Side-chain preferences of a nanobody modelled against a VapC family toxin

The surface covered by the nanobody was a largely helical patch in which leucine, alanine and phenylalanine side chains lay among charged residues. It belonged to a VapC family toxin of a type II toxin-antitoxin system from Chloroflexota. All structures and binding outcomes described here were computed, and none was measured.

Target sequence: MPELALLDESVLVQYMAGDDGARMLIDKLLAGEVSLALTASTALHLWSHHVSDRKAEIHMSAMIRFIEQIPLTGDLAKIAGSIQARNRPDVSDEHEEIRLAELKAVNAATALETGMPIYSRDVDWYEGLGCQALSY

Starting nanobody sequence: EVQLVESGGRLVRTGGSLRLSCAASGSTSNISVMGWFRQAPGKEREVVALILVEDNEAWHADFVKGRFTISRDNAKNTVYLQMNSLKPEDTAVYYCAANDSEIRKIYWGQGTQVTVSS

Residues were numbered sequentially along each chain, without an antibody numbering scheme. In the starting model, CDR1 lay against target Ala62, Arg65 and Phe66, while CDR2 followed the helical stretch from Arg54 to Arg65. CDR3 reached target Leu30, Arg65, Phe66 and Glu68, and framework side chains also gathered around Leu30. Each mutant was made from, and compared with, the best sequence up to that point, termed the working design.

(1) Arg104Tyr, in CDR3, tightened the predicted hold of the binder on the target. The arginine had rested against target Glu68 and formed a salt bridge with it, whereas the tyrosine lay against both Ile67 and Glu68. Elsewhere, binder Ser32 drew back from target Arg65. The salt bridge thus appeared dispensable when an uncharged ring covered this part of the target. The substitution was carried forward.

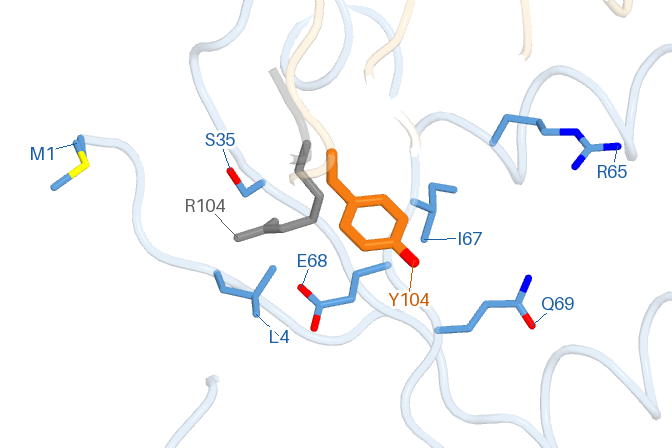
Arg104Tyr is shown with the old side chain in gray, the new one in orange, and target residues, including Arg65, Ile67 and Glu68, in blue. Each close-up shows one of several predicted models, with close polar atoms joined by dashes; the text counts only contacts that most of the models share.

(2) The computed effect of Trp59Tyr, in CDR2, was neutral for binding. The tryptophan had spanned target Lys55, Ile58 and His59. The smaller ring kept Lys55 and His59 but gave up Ile58, while binder Ser32 regained its contact with target Arg65. Another aromatic residue therefore seemed an adequate replacement, but the working design kept Trp59.

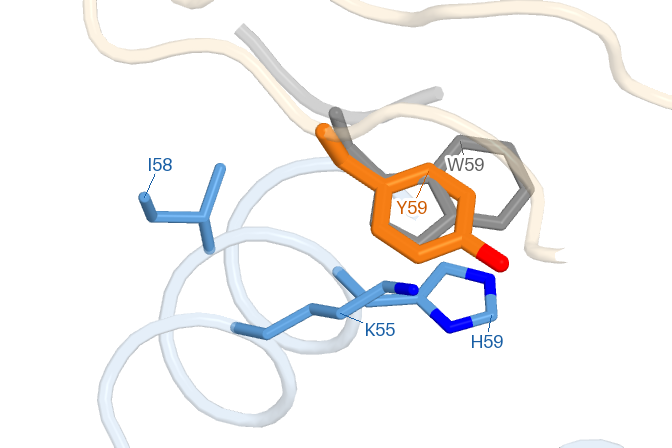
Trp59Tyr is shown beside target Lys55, Ile58 and His59.

(3) When Tyr104Asn was made in CDR3, predicted binding went down. The asparagine lost the contacts with target Ile67 and Glu68 and only grazed Arg65. Target Leu30 also lost its contact with binder Ile106 and its backbone hydrogen bond with binder Trp108. The small polar amide probably covered too little of the surface around Glu68, and Tyr104 was retained.

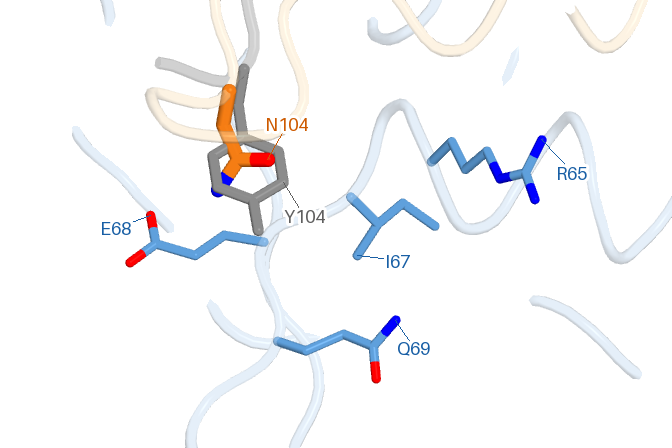
Tyr104Asn is shown with target Arg65, Ile67, Glu68 and Gln69.

(4) The Trp59Leu mutant was predicted to bind far less avidly than the working design. Leucine at this CDR2 position touched only target His59, leaving Lys55 and Ile58. Binder Val33 also parted from target Ala62, and binder Trp108 from target Leu30, although binder Glu54 gained a salt bridge with target Arg65. Since tyrosine had been tolerated, the result suggested that a broad aromatic ring helped to seat the binder on this helix. The substitution was discarded.

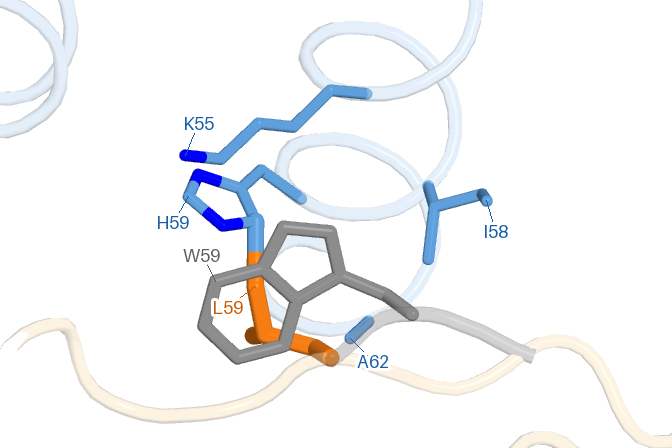
Trp59Leu is shown with target Lys55, Ile58, His59 and Ala62.

(5) Ile106Val, in CDR3, was expected to improve binding. Both side chains nestled against target Leu30 and Phe66, so the contacts alone did not explain the gain. Valine keeps the branched, nonpolar character of isoleucine with one carbon fewer, and may have fitted these hydrophobic neighbours more comfortably. It joined Tyr104 in the working design.

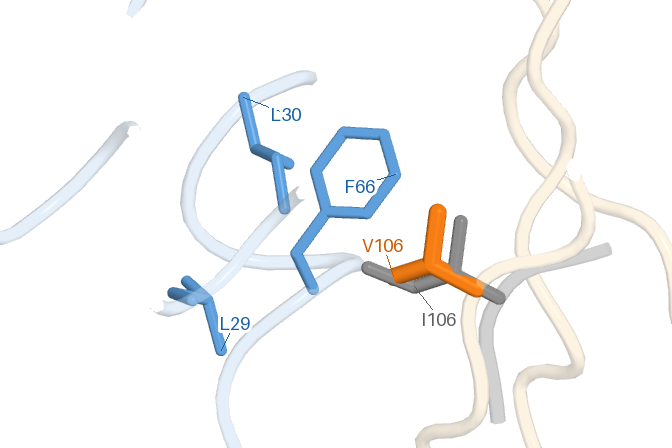
Ile106Val is shown beside target Leu29, Leu30 and Phe66.

(6) Leu52Trp, in CDR2, left the modelled hold on the target far looser. The leucine had sat against target Ser61 and Ala62, but the mutant could not be placed reliably on the target, so its contacts were unknown. Such small target residues let a binder approach the helix closely, plausibly leaving no room for an indole ring. The substitution was not kept.

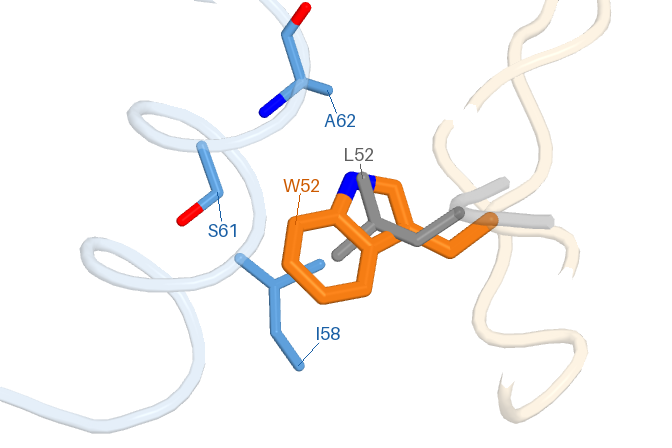
Leu52Trp is shown with target Ile58, Ser61 and Ala62.

(7) The predicted effect of Ser32Asn, in CDR1, was unfavorable for binding. The serine had only brushed target Arg65, whereas the larger asparagine settled against it. The contacts did not account for the loss, and closer contact was evidently no benefit in itself. Ser32 remained in the working design.

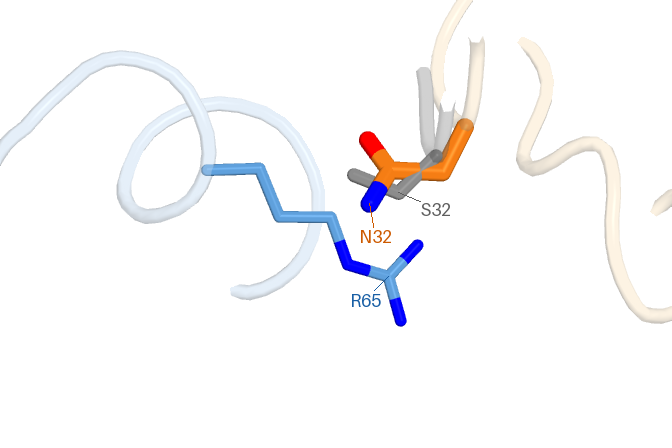
Ser32Asn is shown next to target Arg65.

(8) With Val33Trp in CDR1, computed binding fell sharply. The valine had been tucked against target Ala62, Arg65 and Phe66, and no dependable bound arrangement emerged for the mutant. A compact nonpolar side chain appeared well matched to this site, where the bulk of tryptophan probably prevented the surfaces from meeting. Val33 was retained.

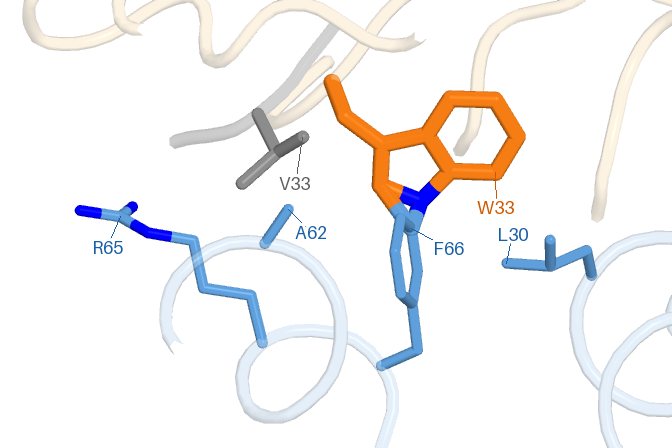
Val33Trp is shown with target Leu30, Ala62, Arg65 and Phe66.

(9) The Tyr104Leu mutant was predicted to bind about as well as the working design. Leucine preserved the CDR3 contacts with target Ile67 and Glu68 and also reached Phe66. An aromatic ring therefore seemed unnecessary here, as an aliphatic side chain could cover much the same surface. With no clear gain, Tyr104 stayed.

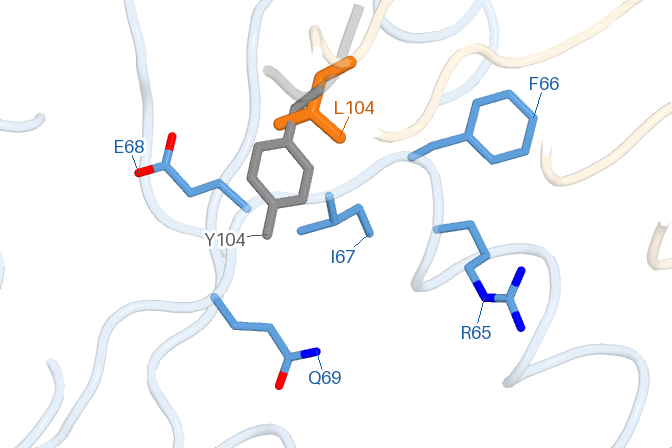
Tyr104Leu is shown among target residues including Phe66, Ile67 and Glu68.

(10) Leu52Ile, in CDR2, was expected to strengthen binding. Isoleucine maintained the contacts with target Ser61 and Ala62 and added Arg65. Because the two isomers are alike in size and hydrophobicity, the gain probably reflected shape, with branching nearer the backbone fitting the helix better without adding bulk. Ile52 was carried forward with Tyr104 and Val106.

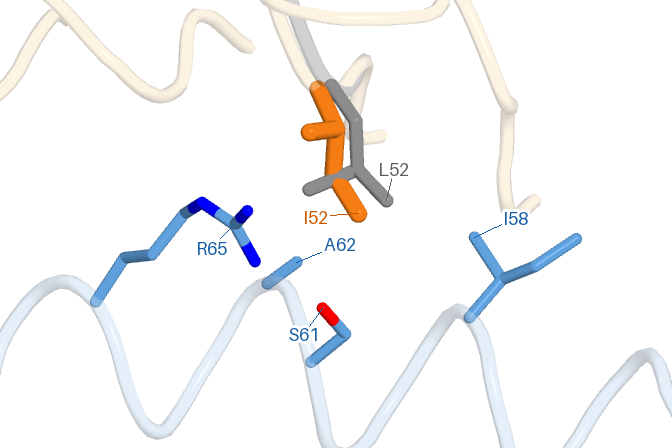
Leu52Ile is shown beside target Ile58, Ser61, Ala62 and Arg65.

(11) Glu57Asp, in CDR2, left the predicted hold on the target as it was. Like the glutamate, the aspartate formed a salt bridge with target Arg54 and leaned on Ile58. The charge pair apparently tolerated an acid shorter by one methylene group, and the working design kept Glu57.

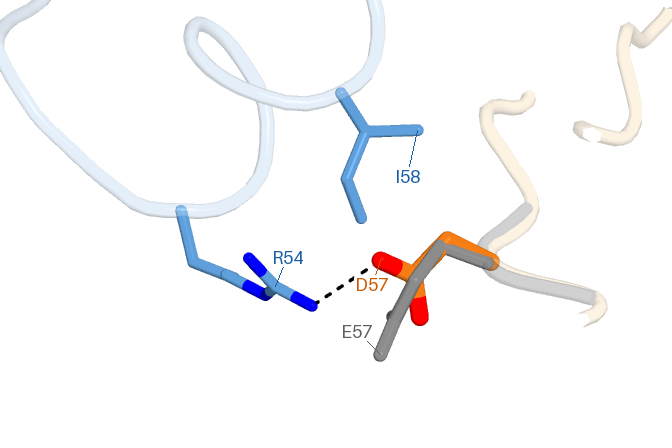
Glu57Asp is shown with target Arg54 and Ile58.

(12) The modelled effect of Asn99Leu, in CDR3, was neutral. The asparagine had hydrogen-bonded to the backbone of target Arg65 and touched Phe66, while leucine lay against both without that bond. Binder Tyr104 and Trp108 gained contacts with target Phe66 and Ala31, respectively, and binder Glu44 no longer sat near the like charge of target Asp27. However, binder Ile52 lost target Arg65, and Trp108 lost its hydrogen bond to the target Leu30 backbone. These changes may have cancelled out, and Asn99 was retained.

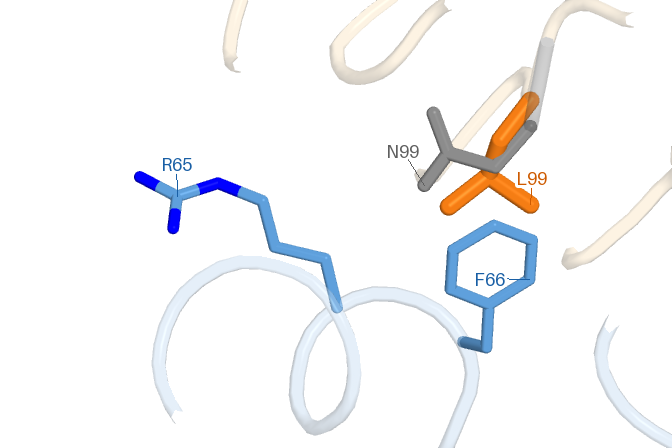
Asn99Leu is shown next to target Arg65 and Phe66.

(13) When Tyr104Lys was made in CDR3, predicted binding stayed about level. Lysine gave up target Ile67 but remained against Glu68 and hydrogen-bonded to the backbone of Arg65, while binder Glu44 moved away from target Asp27. The hydrogen bond may have compensated for the lost packing. Positive charge alone was thus unlikely to explain the poorer result with the original arginine. The working design kept Tyr104.

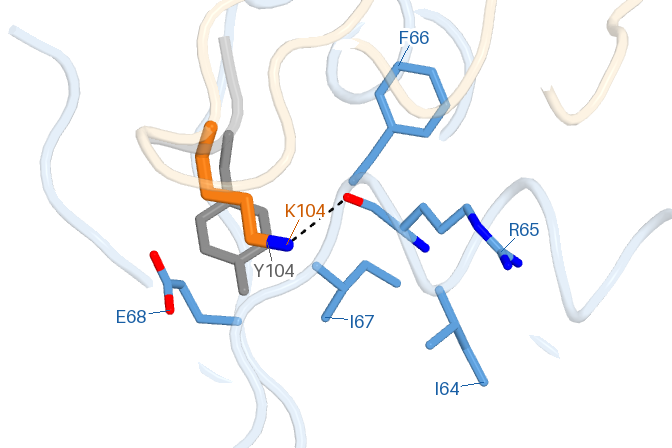
Tyr104Lys is shown among target residues including Arg65, Ile67 and Glu68.

(14) The Val106Leu mutant was predicted to bind much less avidly than the working design. Leucine at this CDR3 position still met target Leu30 and Phe66. In the framework, however, binder His60 lost a backbone hydrogen bond with target Lys55, although binder Glu44 also left the vicinity of target Asp27. Together with the preference for valine over isoleucine, this suggested a tight site in which a larger side chain could shift the binder. Val106 was retained.

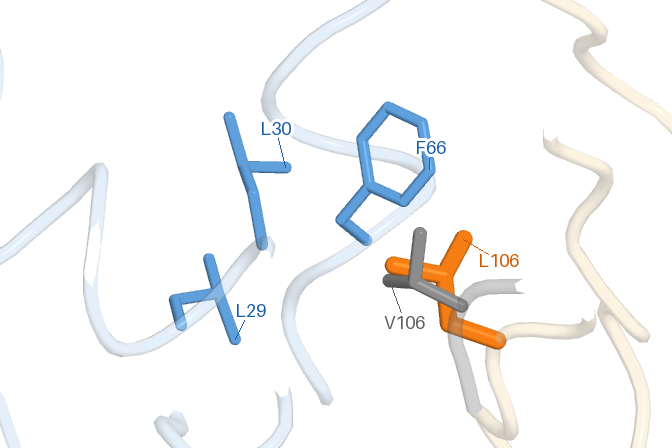
Val106Leu is shown with target Leu29, Leu30 and Phe66.

(15) Val33Asp, in CDR1, was expected to weaken binding greatly. Whereas valine had fitted against target Ala62, Arg65 and Phe66, the mutant yielded no trustworthy model of the complex. Aspartate is close to valine in size, so the likely cost was burying a charge against alanine and phenylalanine, despite the nearby arginine. The substitution was discarded.

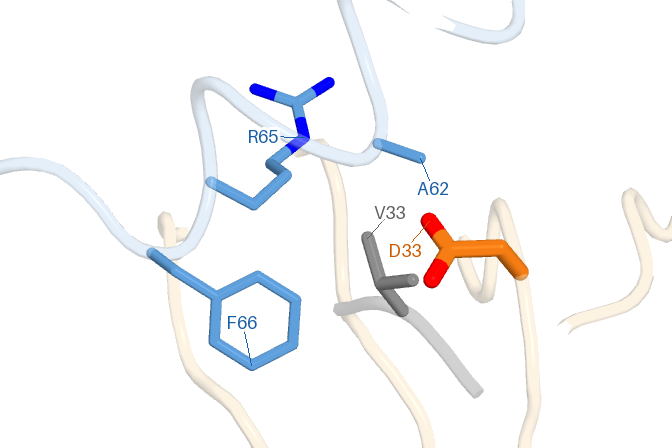
Val33Asp is shown beside target Ala62, Arg65 and Phe66.

The best design overall combined Leu52Ile, Arg104Tyr and Ile106Val. It was predicted to bind far better than the starting nanobody, and its interface was modelled with confidence.

Final nanobody sequence: EVQLVESGGRLVRTGGSLRLSCAASGSTSNISVMGWFRQAPGKEREVVALIIVEDNEAWHADFVKGRFTISRDNAKNTVYLQMNSLKPEDTAVYYCAANDSEIYKVYWGQGTQVTVSS

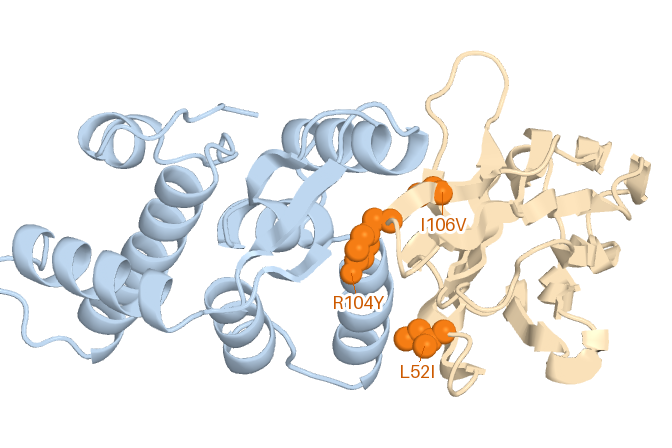
The whole final complex is shown with the target in pale blue, the binder in pale orange, and the side chains that differ from the start as orange spheres.

Taken together, the predictions favored compact, β-branched, nonpolar side chains at the core of the interface: binder Val33 against target Ala62, Arg65 and Phe66, binder Ile52 against target Ser61, Ala62 and Arg65, and binder Val106 against target Leu30 and Phe66. They also favored tryptophan or tyrosine at binder position 59, beside target Lys55 and His59. Binder position 104, next to target Glu68, was more permissive, accepting tyrosine, leucine or lysine. Either acid served at position 57 opposite target Arg54, and either asparagine or leucine at position 99. The final model also showed binder Phe37 and Trp108 on target Leu30, and salt bridges from binder Glu54 and Asp62 to target Arg65 and Lys55, respectively, but these positions were not varied. The computed results argued against asparagine at binder positions 32 and 104 and arginine at 104, and most strongly against tryptophan at 33 or 52, aspartate at 33, and leucine at 59 or 106.